Biochemist: The target is the prophage maintenance system killer protein from Mycobacteriales: MSIEHLSGTIIEGINARIGGGLRDHEMLAGAVGRPMTSAFGQEAFPTVWDKAGVYIHSLSSTQCFSDGNKRTAWISAVTFLELNGVGLRPVMTVEAEAFVLAVSRSLFDTTDDPGRTLRRAAEWFRVNAIW

The starting nanobody, numbered sequentially, is: QVQLQESGGGLVQAGGSLRLSCAASGNLDRYNSLGWYRQAPGKERELVAGIARGGGFRYADSVKGRFTISRDNAKNTVYLQMNSLKPEDTAVYYCAVKLKPVVVLLGSKRYWGQGTQVTVSS

Predicted structure:
Amino acid sequence: MSIEHLSGTIIEGINARIGGGLRDHEMLAGAVGRPMTSAFGQEAFPTVWDKAGVYIHSLSSTQCFSDGNKRTAWISAVTFLELNGVGLRPVMTVEAEAFVLAVSRSLFDTTDDPGRTLRRAAEWFRVNAIW
Amino acid sequence: QVQLQESGGGLVQAGGSLRLSCAASGNLDRYNSLGWYRQAPGKERELVAGIARGGGFRYADSVKGRFTISRDNAKNTVYLQMNSLKPEDTAVYYCAVKLKPVVVLLGSKRYWGQGTQVTVSS
């Protein structure tokens, strides 16, 4: 079974339901495309866990919407996992907010390991997944 | 709209093997997860083995190494190969699927088969 990705229309709909509005169509298109990035026939983000982290980072660190960018990022990542048959354990609002903030700021990246935050985010989704 | 037909259950002696089959309506790609659950008398239903879209395979610790889930896309069928069966594997086994959501924001709904009895005698 291949991974299903979110469309810009779905992500915009998520943001609209929480009271935002699209501000920058090109930023949104970039965020939508990033989880599908490949080079030399290899996906940069091959697992649903990797892709969920990328949705968080791309949507929370840009200002695609007039409001609710971080909340839209969280709901989009959770929605993406559900689309692919996986849920999350209950997550308290303060935990979700801290997680999104850490990913948006690339908090765990180092000079020698600029992908570290995204790998930690992917592992977090994997260990907190439920079926 | 979802039809699941389980088969292959029965009585087997400890150490034996069984293969469960679940014929699912439509193409298997219409589902975002496929799985087998079981429920013993007086216990809650538990996941035995599952396949999720892009999320790989998951097995209950109690069956890991003994049971294998698989799929045949041409036959739209999900299998559970059960080897080295133990009396504690005695349960009703249920096939379960989640449809891909038509409206993504509404999420996925899980559908269940009728169940098939597996009884492992000592």

Structural biologist: Every structure and binding outcome here is computed, not measured.

Biochemist: What does Y31F/N32S/S33K do in CDR1?

Structural biologist: It is predicted to strengthen binding and becomes the parent. Binder Lys33 keeps serine's contact with target Gly85 and also reaches Trp131, which gains a hydrogen bond from binder Tyr37. That may offset Ser32 losing asparagine's hydrogen bonds to the target's Glu82 and Leu83 backbone. Binder Phe31, like tyrosine, only grazes target Met1.

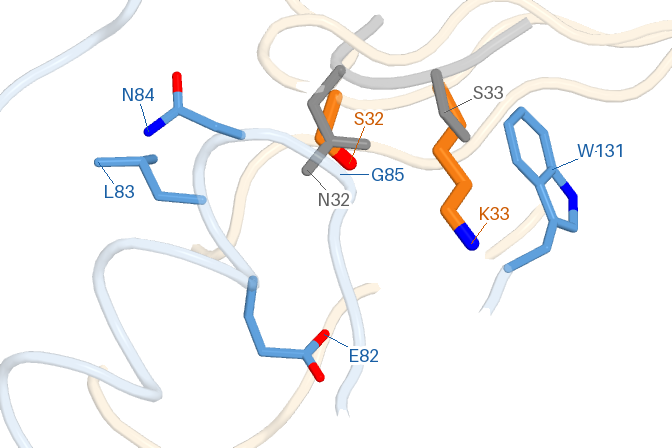
N32S/S33K near target Glu82 to Gly85 and Trp131, with old side chains gray, new ones orange and target residues blue. These views use one predicted model apiece and draw its polar contacts as dashes; the text counts only contacts that most of the models share.

Biochemist: And A52K/R53T in CDR2?

Structural biologist: It underperforms in silico. Binder Lys52 touches what alanine did, but Thr53 loses arginine's contact with target Met1 and its hydrogen bonds to the Ser2 and Asn84 backbone. Threonine is probably too short to bridge these segments.

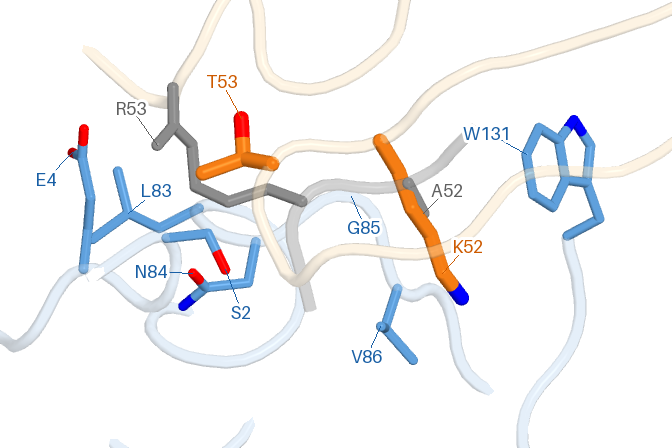
A52K/R53T with target Ser2, Glu4, Asn84 and Trp131.

Biochemist: How does K33L/V104H fare?

Structural biologist: It is computed to be neutral, so the parent stays. Binder Leu33 still meets target Gly85 and Trp131, suggesting that charge is dispensable there. In CDR3, His104 gives up valine's contacts with target Ile10, Ile14 and Thr79, while hydrogen bonds elsewhere rearrange.

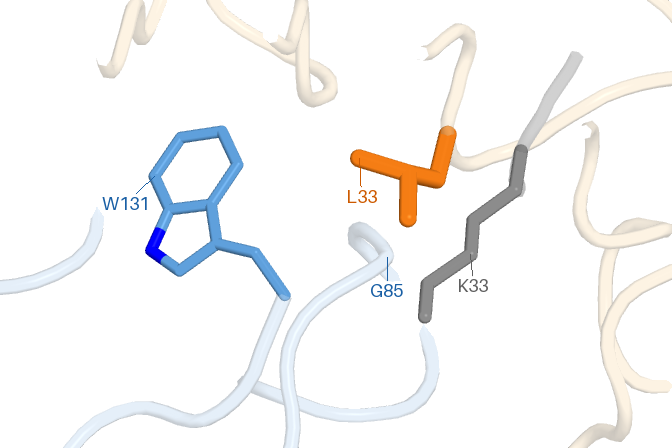
K33L with target Gly85 and Trp131.

Biochemist: What about G50Y/I51K?

Structural biologist: It is computed to be strongly unfavorable, with no reliable binding arrangement. Both original CDR2 residues brush target Trp131. Tyrosine may crowd that spot, or lysine may disturb a normally buried position.

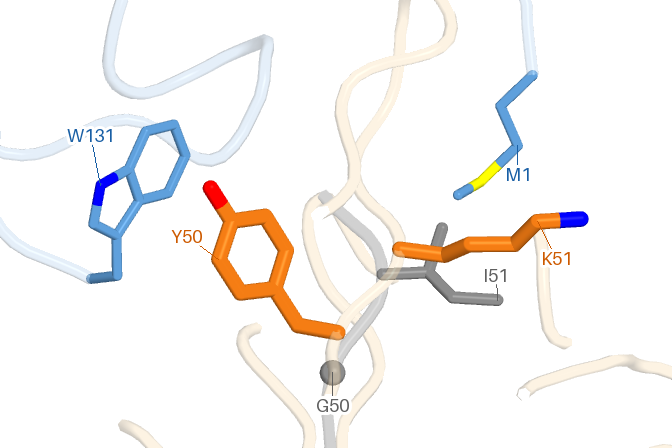
G50Y/I51K with target Met1 and Trp131.

Biochemist: What happens with R58K/L99E/L105F?

Structural biologist: This variant outperforms the parent in silico and replaces it. Binder Phe105 keeps leucine's contact with target Ile75 and adds Arg17, plausibly because a ring covers more helical surface. Binder Lys58 stays against target Trp131, and binder position 99 makes no lasting contact either way. No swap can be credited alone.

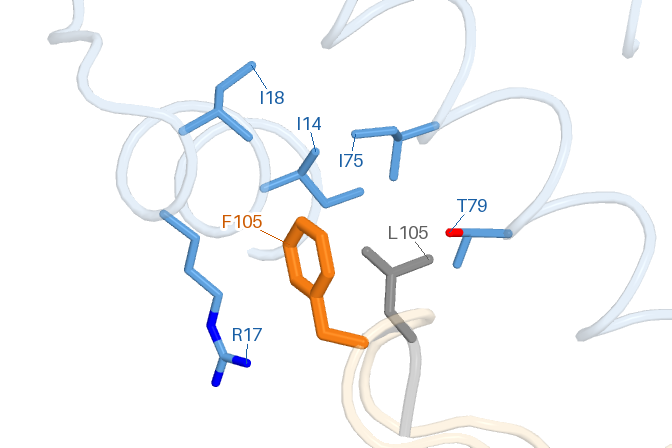
L105F with target Ile14, Arg17, Ile18 and Ile75.

Biochemist: And K33G/A52V?

Structural biologist: Predicted binding weakens sharply, and the complex becomes uncertain. Glycine removes the binder side chain lying against target Gly85 and Trp131, while branched valine may fit poorly where alanine met Gly85.

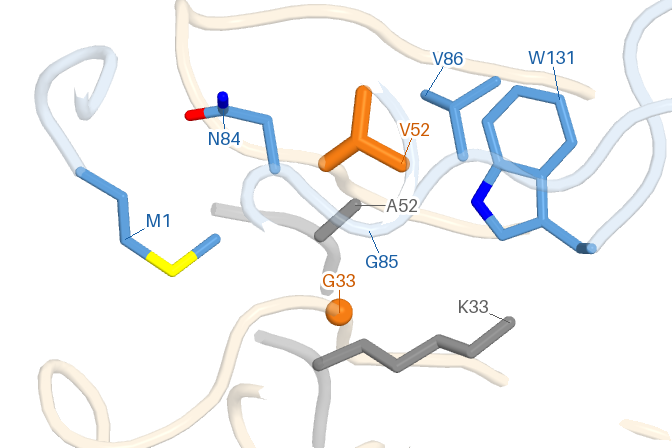
K33G/A52V with target Asn84, Gly85 and Trp131.

Biochemist: What does L34P/F105Y do?

Structural biologist: It underperforms badly in silico, without a dependable pose. Binder Leu34 touched target Met1, and proline could distort its strand. Tyrosine also brings a hydroxyl to the ring that sat against target Arg17 and Ile75. Either could be responsible.

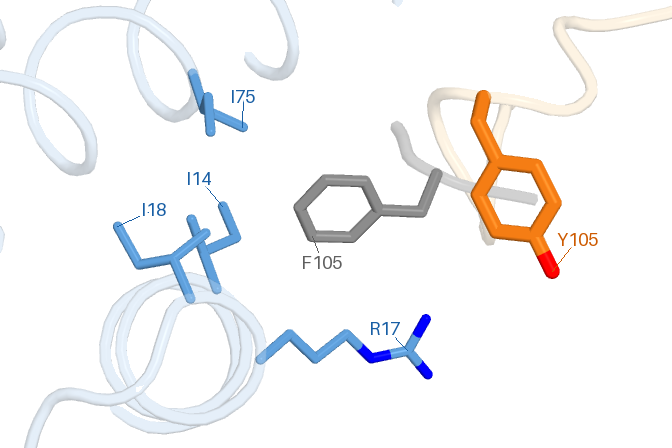
F105Y, laid onto the parent's pose, with target Arg17 and Ile75.

Biochemist: How about F31H/I51L/L106T?

Structural biologist: It is computed to be unfavorable. Binder positions 31 and 51 still just skim the target and 106 stays clear, so their contacts explain little. Binder Arg53 does lose its backbone hydrogen bond with target Asn84, perhaps through a loop shift.

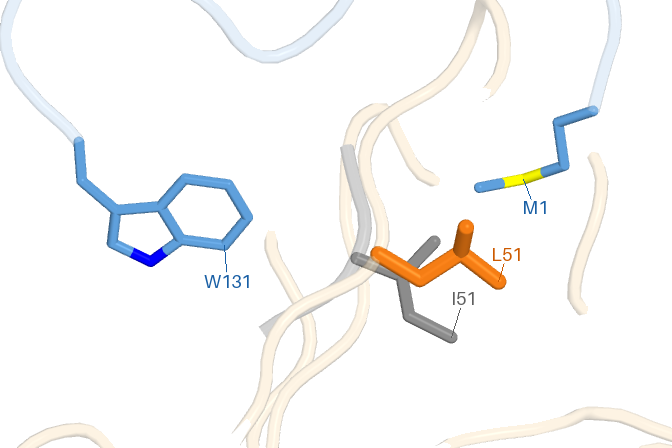
I51L with target Met1 and Trp131.

Biochemist: And K33V/G50N/V102L?

Structural biologist: The variant is predicted to weaken binding greatly and cannot be placed reliably. Binder Val102 had no stable contact to lose. I suspect the other swaps, which shorten Lys33 and enlarge Gly50, both beside target Trp131.

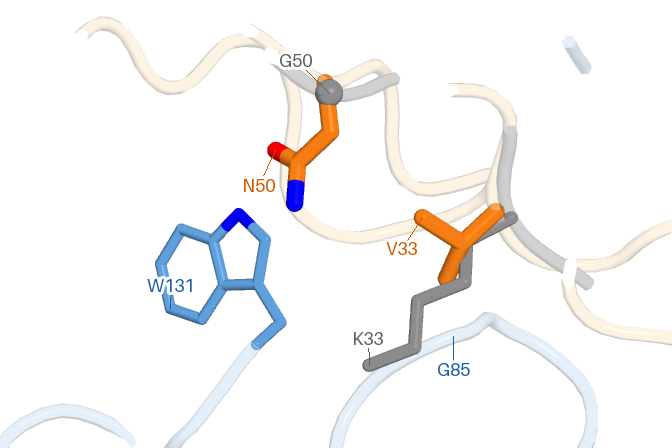
K33V/G50N with target Gly85 and Trp131.

Biochemist: What comes of F31I/P101N?

Structural biologist: It is computed to be highly unfavorable. Binder Asn101 keeps proline's contact with target Glu82 but loses Leu83, and binder Phe105 leaves target Ile75, so CDR3 may have moved. Binder Ile31 still grazes target Met1. These changes hardly explain so large a drop.

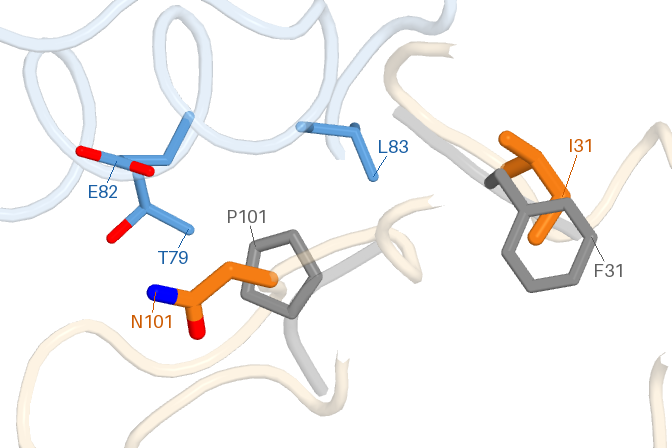
F31I/P101N with target Thr79, Glu82 and Leu83.

Biochemist: What about A52S/G55V?

Structural biologist: It is predicted to strengthen binding and is carried forward. Binder Val55 reaches target Trp49, offering the ring a hydrophobic partner that glycine could not. Binder Ser52 adds target Trp131 to alanine's Gly85 contact, and binder Arg53 settles against target Glu4. Either swap could contribute.

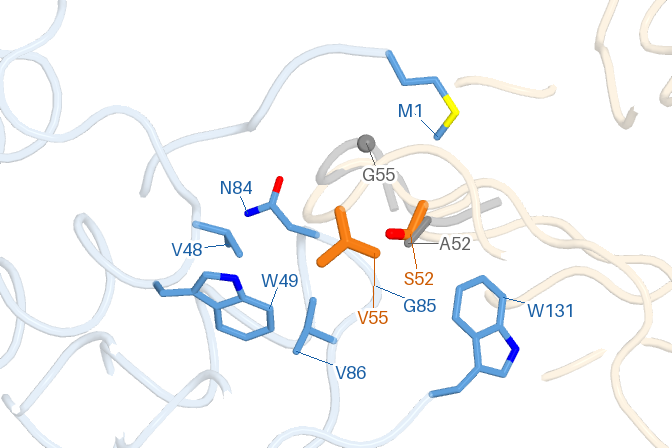
A52S/G55V with target Trp49, Gly85 and Trp131.

Biochemist: And P101R/R110E in CDR3?

Structural biologist: It outperforms in silico, giving a new parent. Neither new residue holds a contact, although proline touched target Glu82 and Leu83, and arginine brushed Trp131. Instead, binder Val102 now meets target Leu83, and binder Ser32 meets target Asn84. The benefit may be indirect, through the loops resettling.

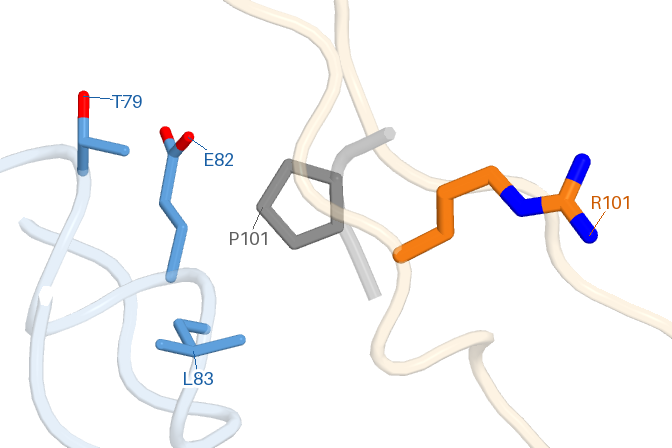
P101R with target Thr79, Glu82 and Leu83.

Biochemist: How does G50W/S52Y do?

Structural biologist: It is computed to be very unfavorable, and no trustworthy pose emerges. Large rings replace two small binder residues beside target Trp131, where there is probably too little room.

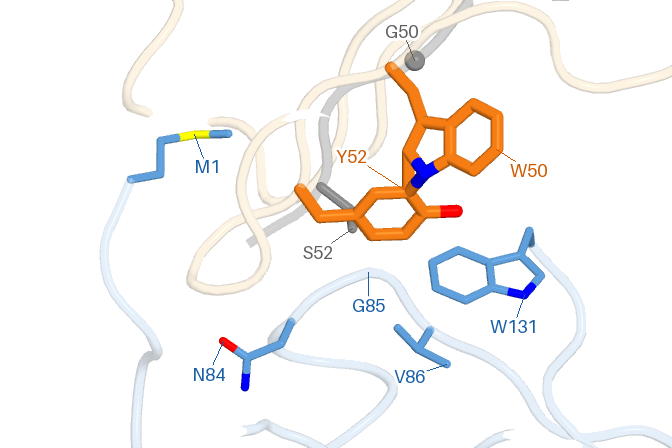
G50W/S52Y with target Gly85 and Trp131.

Biochemist: And S52D/R53S/G54T?

Structural biologist: Predicted binding is far weaker, with the placement unresolved. Serine cannot reproduce binder Arg53's salt bridge with target Glu4. The other swaps put a charge beside target Trp131 and may strain the binder turn where Gly54 bonds to target Asn84's backbone.

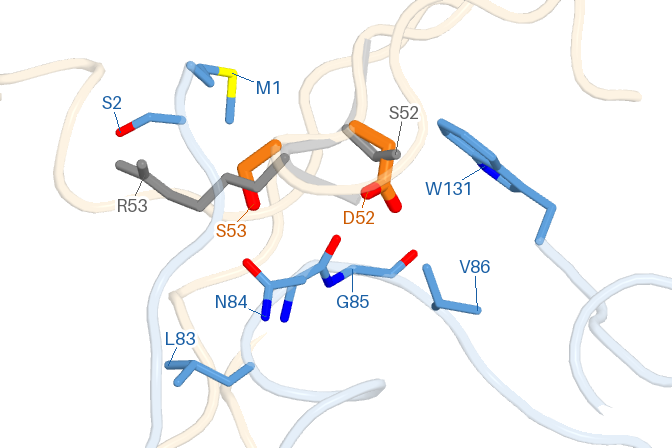
S52D/R53S, laid onto the parent's pose, with target Met1, Ser2, Asn84 and Trp131.

Biochemist: What does S32M/R53S/K58W give?

Structural biologist: It underperforms severely in silico, again lacking a credible pose. Binder Arg53's reach to target Met1, Ser2 and Glu4 is a likely loss. However, the binder also gains bulk where Ser32 met target Asn84 and Lys58 met target Trp131.

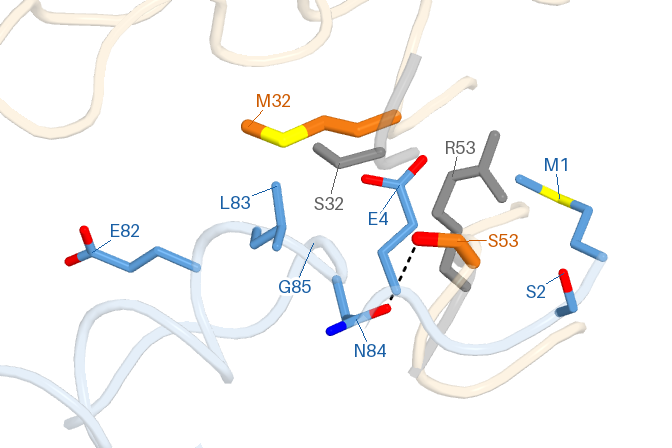
S32M/R53S with target Ser2, Glu4 and Asn84.

Biochemist: What about I51L/S52Y?

Structural biologist: It is predicted to weaken binding. Binder Leu51 keeps isoleucine's contact with target Met1. Binder Tyr52 adds target Gly85 to serine's Trp131 contact, but binder Lys33 loses both, as though displaced. Since a pose survives with Tyr52, tryptophan at 50 probably contributed to the larger drop with G50W/S52Y.

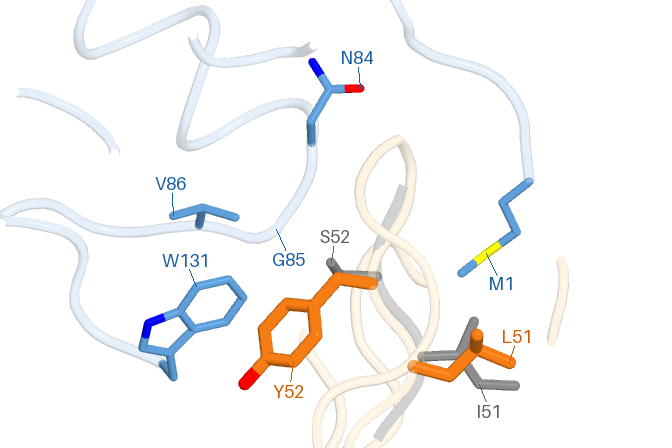
I51L/S52Y with target Met1, Gly85 and Trp131.

Biochemist: And F105L/G107P/K109E?

Structural biologist: Predicted binding is about unchanged, and the parent stays. Binder Leu105 retains target Ile75 but loses Arg17 and Ile18, while binder Val102 gains target Ile10, possibly compensating. Binder positions 107 and 109 form no steady contacts before or after.

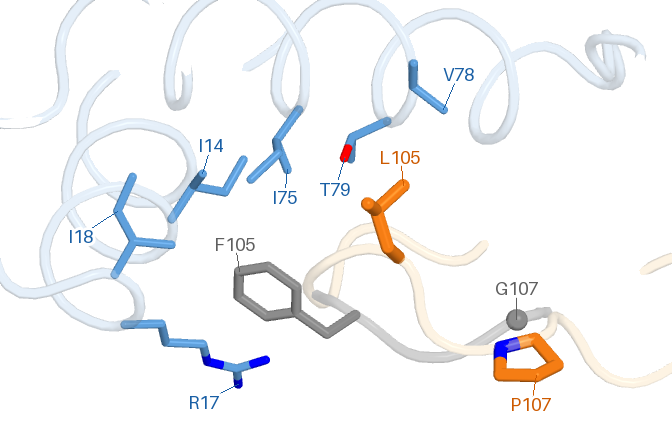
F105L/G107P with target Arg17, Ile18 and Ile75.

Biochemist: Which design is best overall?

Structural biologist: The one combining Y31F/N32S/S33K, R58K/L99E/L105F, A52S/G55V and P101R/R110E. It far outperforms the start in silico, with a confidently predicted interface: QVQLQESGGGLVQAGGSLRLSCAASGNLDRFSKLGWYRQAPGKERELVAGISRGVGFKYADSVKGRFTISRDNAKNTVYLQMNSLKPEDTAVYYCAVKEKRVVVFLGSKEYWGQGTQVTVSS

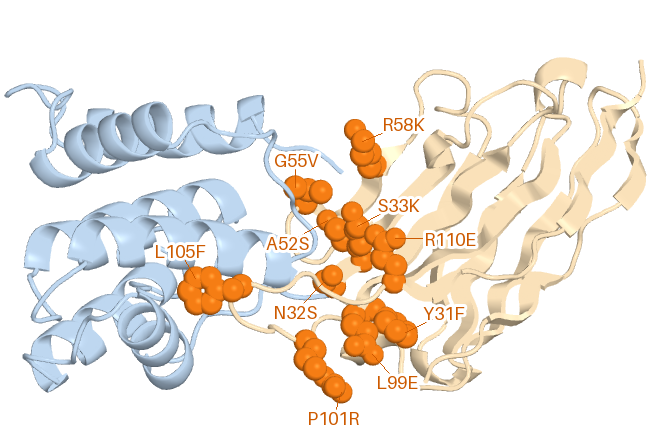
The final complex, with the target pale blue, the binder pale orange and side chains that differ from the start as orange spheres.

Biochemist: So what does this target want from a binder?

Structural biologist: The predictions favor a long, positive side chain at binder position 53, where arginine spans target Met1, Ser2, Glu4 and Asn84. Binder Lys100 also pairs with Glu4, and binder Gly54 bonds to Asn84's backbone. Target Trp131 is best surrounded by binder Tyr37, Leu47, Lys58 and a long side chain at 33, with small residues at 50 and 52.

They also favor hydrophobic cover for the target's helices: binder Val55 on Trp49, Val102 on Thr79 and Leu83, Val104 on Ile14, and phenylalanine or leucine at 105 on Ile75, though variants changing 104 or 105 can break even.

In the binder, avoid replacing Gly50 or Ile51, shortening Arg53, or going beyond alanine or serine at 52. Every variant doing so is predicted to bind more weakly, although each carries other swaps that may share the blame.